Swapping side chains on a nanobody against a Streptomyces phosphopantetheine-binding protein

The target is a phosphopantetheine-binding protein from Streptomyces, or possibly one domain of it: MSEPVDASMDTTDIENVVVQIWQSLLGLDGIGPDDNFFLLGGRSLTAMRVVTQVRDQIGVPVKLADIFRAPELRSFAELLGKRIAEHEQVVPRDSK

The starting binder is a nanobody of 112 residues: EVQLVESGGGLVQAGGSLRLSCVASGINIGNIRMAWYRQPPGNERDWVATIIGSVLLYADSVKGRFTVSRDNAKNTLYLQMNSLEPEDTATYYCWDPARDIWGQGTLVTVSS

The site spans the target's helical stretches around Asp13 to Gln20, Arg55 to Ile58 and Ile84 to Glu88, along with neighboring loops and both tails. At the start, the binder's CDR1 lies against target Gln57 and reaches across to Glu88. CDR2 rests on target Met9, Asp13 and Val17, CDR3 meets Asp56, His87 and Val91, and the framework touches Val91 and Arg93.

Every structure and outcome here comes from computation, and none from measurement. Each round makes one swap in the baseline, the best binder so far. Residues are numbered sequentially along each chain, without an antibody numbering scheme.

1. Compared with the baseline, the binder carrying P97K shows a large loss of predicted affinity. Pro97 in CDR3 only grazes the target's Ile58, Gly59 and His87, yet with lysine there the complex cannot be modeled with confidence. Proline restricts the backbone, so its value may lie in holding the loop's shape.

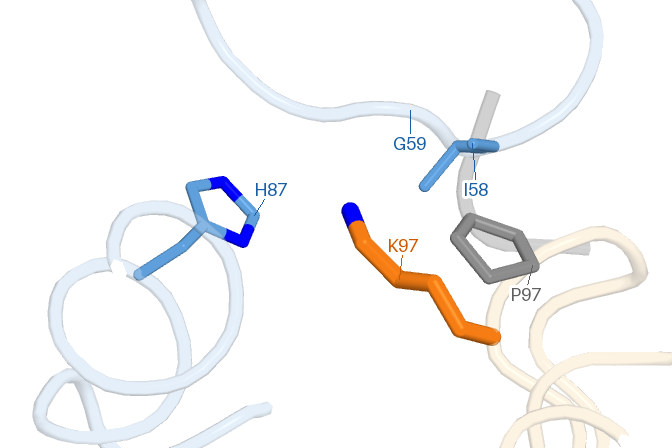
The P97K swap beside target Ile58, Gly59 and His87, with the old side chain gray, the new one orange and target residues blue. The close-ups each come from a single predicted structure, whose polar contacts are dashed; the description keeps to bonds found in a majority of the models.

2. The verdict on Y58T is reduced binding in the prediction. The binder's Tyr58, in CDR2, has no consistent contact with the target, and threonine merely brushes target Asp6. The contacts do not explain the loss, though the ring may help support the nanobody's own structure.

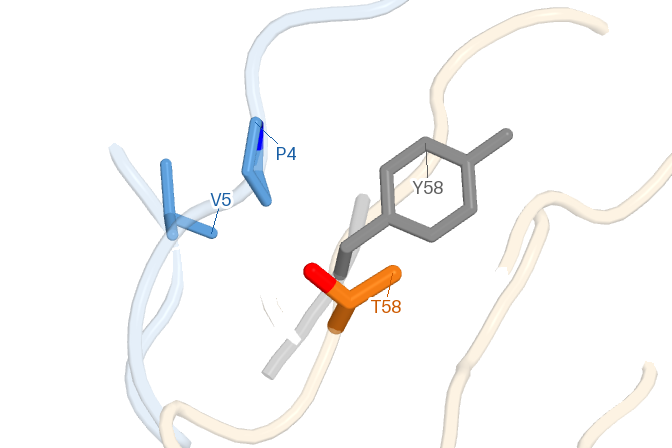
The Y58T swap, with target Pro4 and Val5.

3. In the A98R variant, the predicted interaction with the target is greatly weakened. Ala98 in CDR3 sits in light contact with target Arg55, Asp56, Ile58 and Gly59, while the arginine version has no reliable placement. A long, charged side chain may be too much to fit so close to the target's backbone.

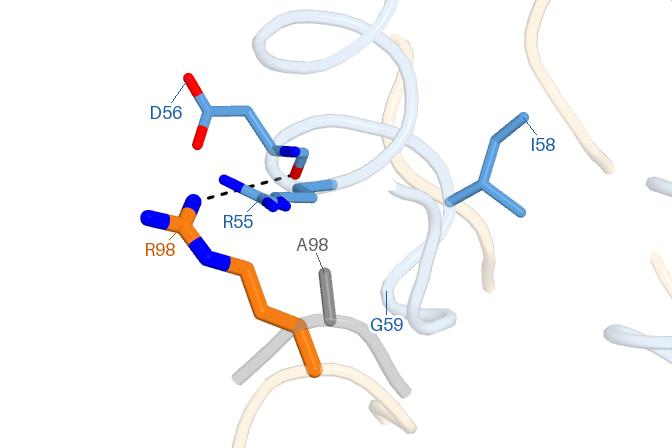
The A98R swap, with target Arg55, Asp56, Ile58 and Gly59.

4. When W95V is modeled, the complex is strongly destabilized. Trp95 in CDR3 packs against target His87 and Val91, and replacing it leaves the binding pose uncertain. Valine is also hydrophobic, but it probably cannot cover the surface that the broad indole ring does.

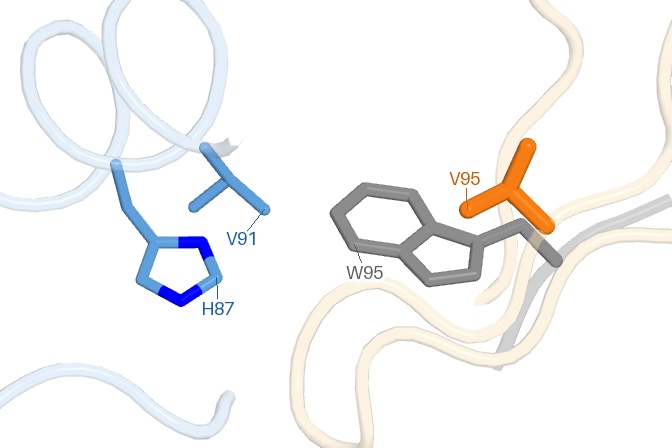
The W95V swap, with target His87 and Val91.

5. If the binder takes on L57I, its engagement with the target is expected to stay about the same. Leu57 in CDR2 rests on target Met9. Isoleucine keeps that contact and adds target Asp13, while the binder's Arg33 gains packing against target Glu88. Reshaping a side chain of the same size seems to offer little here, and the starting design remains the baseline.

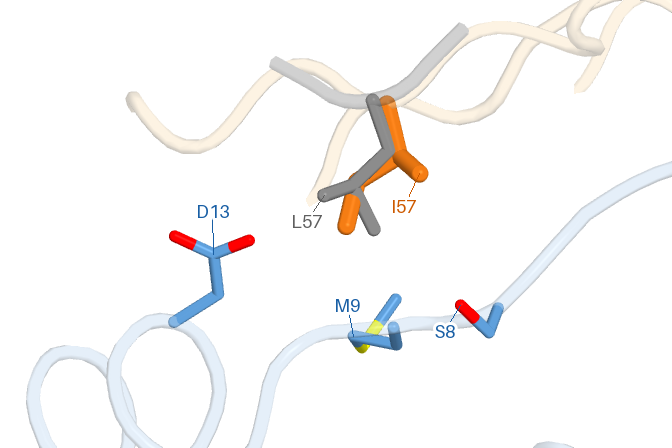
The L57I swap, with target Ser8, Met9 and Asp13.

6. Against the baseline, the binder with R33K suffers a steep drop in predicted affinity. Arg33 in CDR1 pairs backbone to backbone with target Gln57, hydrogen bonds to the Ile58 backbone and to His87, packs on Ile58 and Ile84, and forms a salt bridge with Glu88. Lysine keeps the charge but yields no trustworthy pose. The likely reason is that its single amine cannot serve all the partners of arginine's branched guanidinium group.

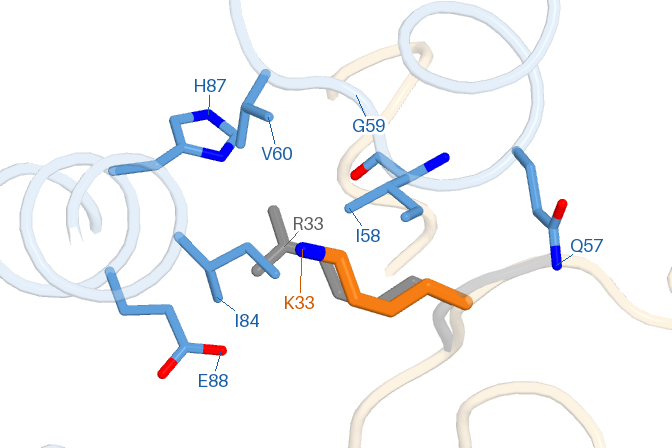
The R33K variant laid onto the baseline's pose, with target Gln57, Ile58, His87 and Glu88.

7. For R33L, the computed verdict is sharply reduced binding. Leucine could in principle pack against target Ile58 and Ile84, but its side chain offers nothing polar to His87 or Glu88. No convincing complex emerges, which suggests that hydrophobic contact alone cannot replace the arginine's network.

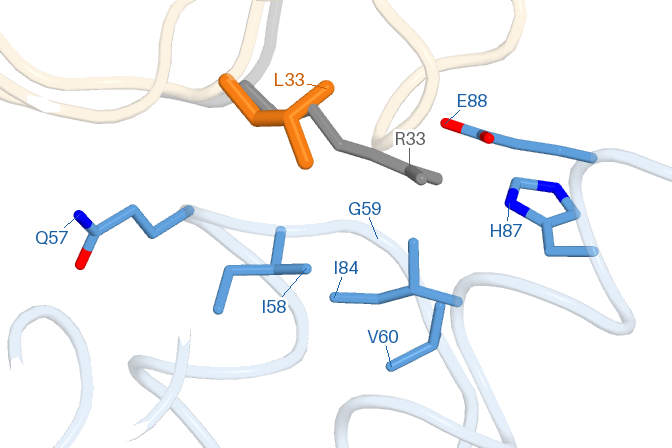
The R33L variant laid onto the baseline's pose, with target Ile58, Ile84, His87 and Glu88.

8. In the A98V variant, the modeled interaction is strengthened. Where alanine only skims the surface, valine packs against target Asp56, Ile58 and Gly59. Elsewhere, the binder's Ser54 gains a hydrogen bond to target Gln20, and its Arg99 loses one to the backbone of target Asp56. Taken with the arginine result, this suggests a shallow space with room for only a little more bulk. A98V joins the baseline.

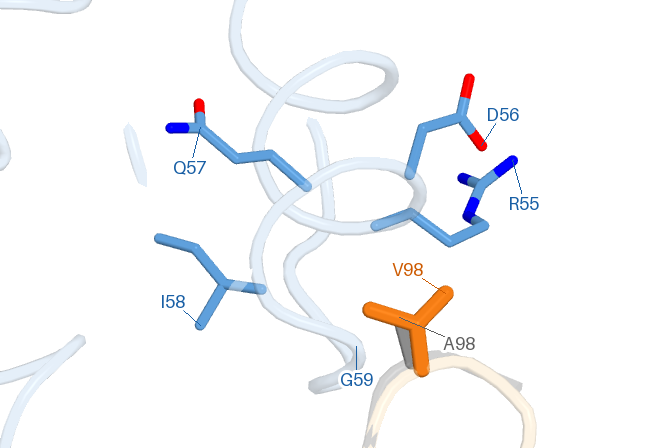
The A98V swap, with target Arg55 through Gly59.

9. Modeling W95T gives a far less stable complex. The tryptophan's packing on target His87 and Val91 gives way to an uncertain pose. Threonine is shaped like valine but is more polar, so the two results point to the missing ring as the common problem.

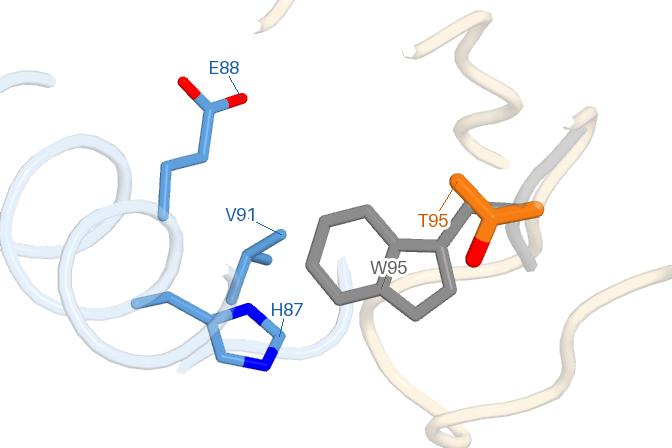
The W95T variant laid onto the baseline's pose, with target His87, Glu88 and Val91.

10. With V55L, engagement with the target is predicted to be badly impaired. Val55 in CDR2 fits against target Asp13, Asn16 and Val17, whereas leucine keeps only Asp13. The binder's Ser54 loses its bond to target Gln20, and packing on target Gln57 is lost by Asn31 but gained by Val98. The longer side chain may push the loop off the helix.

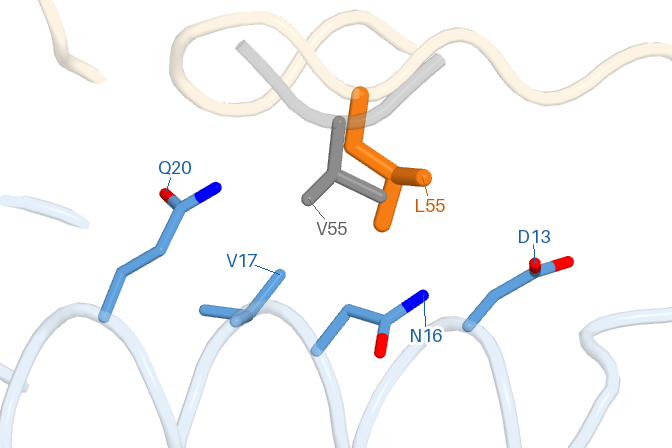
The V55L swap, with target Asp13, Asn16, Val17 and Gln20.

11. Relative to the baseline, the binder carrying N31G loses predicted affinity. Asn31 in CDR1 hydrogen bonds to target Gln57 through its backbone and also packs against it. Glycine keeps the bond but gives up the packing, and its extra flexibility may loosen the loop as well.

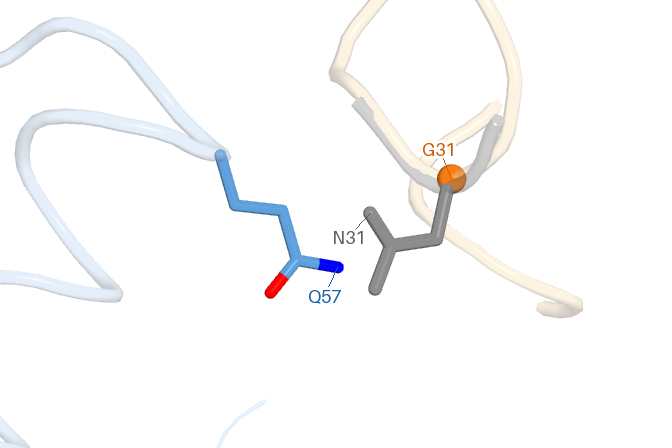
The N31G swap, with target Gln57.

12. The predicted verdict on T50V is much poorer binding. Thr50 in CDR2 packs on target Met9, and the valine variant cannot be placed with confidence. The swap only trades a hydroxyl for a methyl group, so the hydroxyl may matter, but it makes no evident hydrogen bond to the target and the contacts leave the result unexplained.

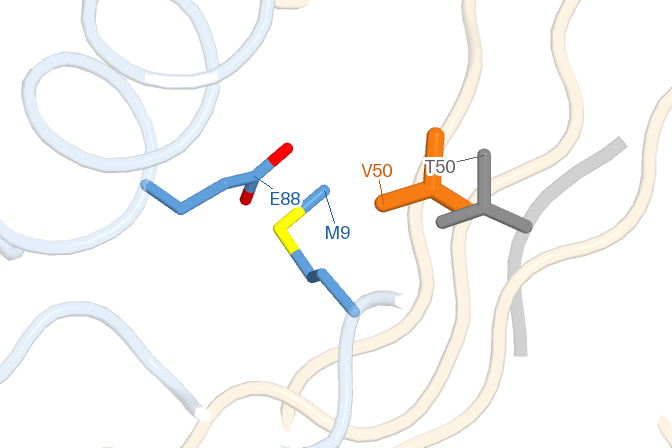
The T50V swap, with target Met9 and Glu88.

13. In the I32K variant, the computed interaction grows stronger. Ile32 in CDR1 packs on target Gln57, while lysine only brushes Asp56 and Gln57, and the binder's Val98 loses its packing on that aspartate. The contacts alone do not account for a gain. A positive charge near the acidic Asp56 may help at a distance, although no salt bridge appears. The baseline now carries A98V and I32K.

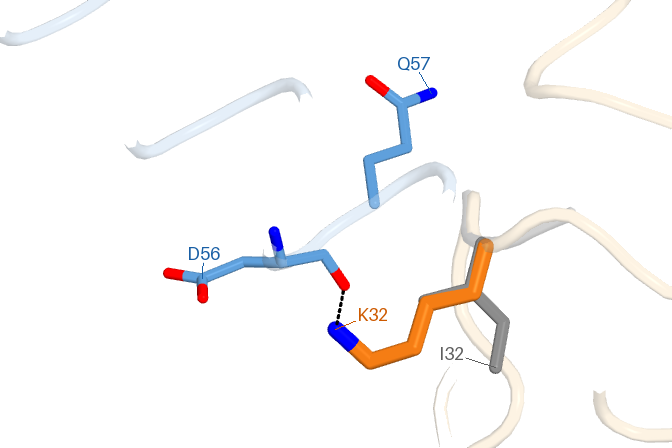
The I32K swap, with target Asp56 and Gln57.

14. When G53H is modeled, the complex is heavily destabilized. Gly53 in CDR2 lies lightly against target Gln20 and Gln57, and histidine hydrogen bonds to both and packs on Gln20. The binder's Lys32 and Val98 gain packing too. However, its Asn31 loses both its backbone bond and its packing with target Gln57, and its Tyr37 loses a hydrogen bond to target Glu88. The added ring seems to make its contacts by displacing more useful ones.

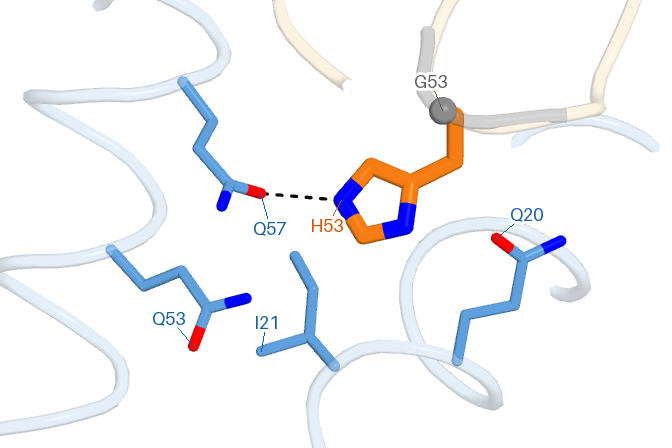
The G53H swap, with target Gln20, Ile21, Gln53 and Gln57.

15. If the binder takes on R33A, its engagement will likely be severely impaired. Alanine has no way to reach target His87 or Glu88, and although it could still pair with target Gln57 through its backbone, no dependable pose is found. Together with lysine and leucine, it suggests that this position needs arginine's reach, charge and hydrogen bonding at once.

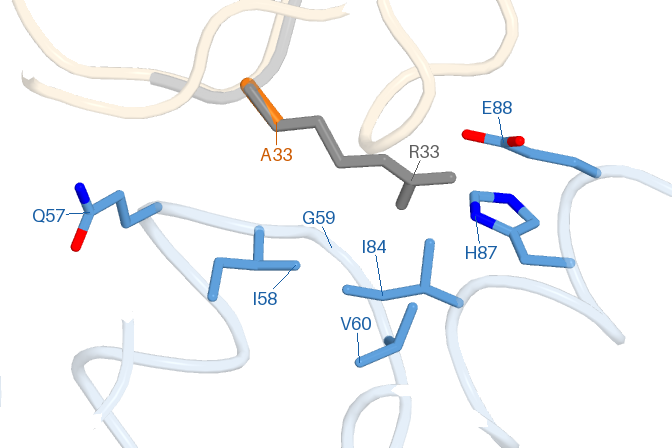
The R33A variant laid onto the baseline's pose, with target Gln57, Ile58, His87 and Glu88.

16. Next to the baseline, the binder carrying K32E shows far lower predicted affinity. Lys32 has only slight contact with target Asp56 and Gln57, yet glutamate leaves the whole pose in doubt. Repulsion from Asp56 would fit the order seen at this position, with positive lysine ahead of neutral isoleucine and negative glutamate last.

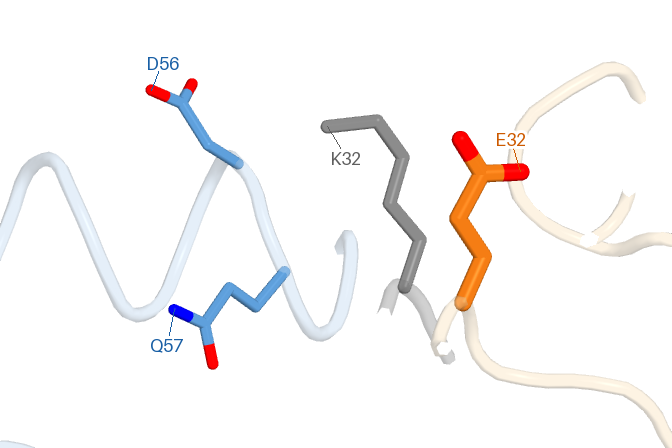
The K32E swap, with target Asp56 and Gln57.

17. The verdict on L57F is improved binding in the model. In the current baseline, Leu57 packs on target Met9 and Asp13, and phenylalanine extends that contact to Ile14 and Val17. The framework's Arg45 also gains a backbone hydrogen bond with target Arg93. The larger ring probably covers a hydrophobic patch that neither leucine nor isoleucine fills. L57F is added to the baseline.

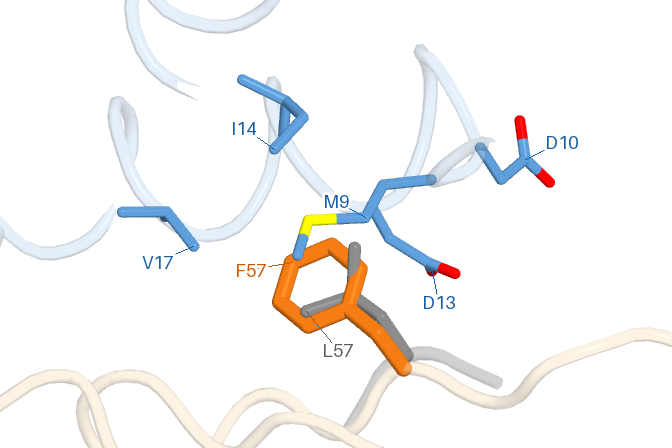
The L57F swap, with target Met9, Asp10, Asp13, Ile14 and Val17.

18. In the T50W variant, the predicted interaction is much weaker. Tryptophan keeps threonine's contact with target Met9 and reaches Ile84 and Glu88, but the backbone bond between binder Arg45 and target Arg93 is lost. The ring may crowd the interface. Since the similarly sized valine also fares poorly, the position seems to prefer a side chain that is both small and polar.

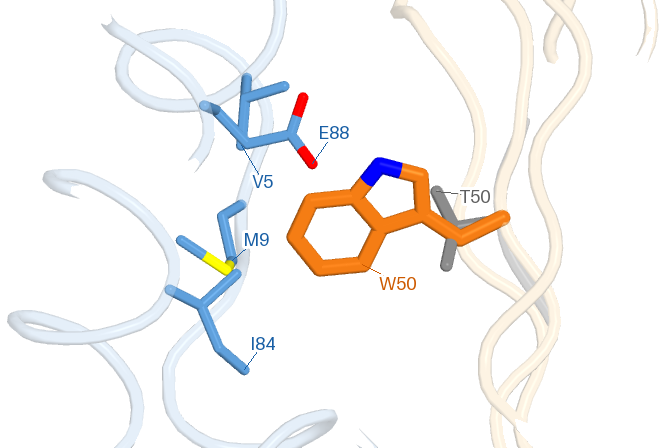
The T50W swap, with target Val5, Met9, Ile84 and Glu88.

The best design overall combines I32K, L57F and A98V. It is predicted to bind far better than the starting nanobody, with a confidently modeled interface: EVQLVESGGGLVQAGGSLRLSCVASGINIGNKRMAWYRQPPGNERDWVATIIGSVLFYADSVKGRFTVSRDNAKNTLYLQMNSLEPEDTATYYCWDPVRDIWGQGTLVTVSS

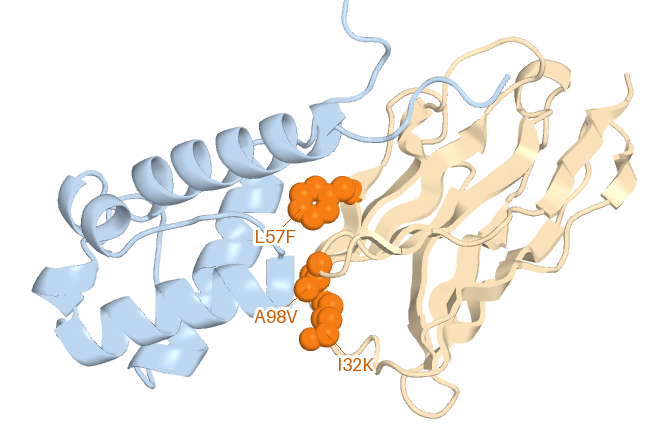
The final complex, with the target pale blue, the binder pale orange and the side chains that differ from the start as orange spheres.

For this target, the predictions favor an interface anchored by the binder's Arg33, which links target Gln57, Ile58, His87 and Glu88, and by Trp95, whose ring lies on target His87 and Val91. Around these anchors, they favor an aromatic ring at binder position 57 over target Met9, Ile14 and Val17, a compact hydrophobic residue at 98 against target Ile58 and Gly59, and a positive charge at 32 near target Asp56. The framework completes the modeled interface by meeting both of the target's tails.

The predictions also favor keeping the binder's Asn31, Thr50, Gly53, Val55, Tyr58 and Pro97, even though some of them hardly touch the target. They disfavor replacing either anchor, placing an acidic residue at 32 or a long, charged one at 98, and adding bulk at 50, 53 or 55, where a larger side chain costs contacts elsewhere.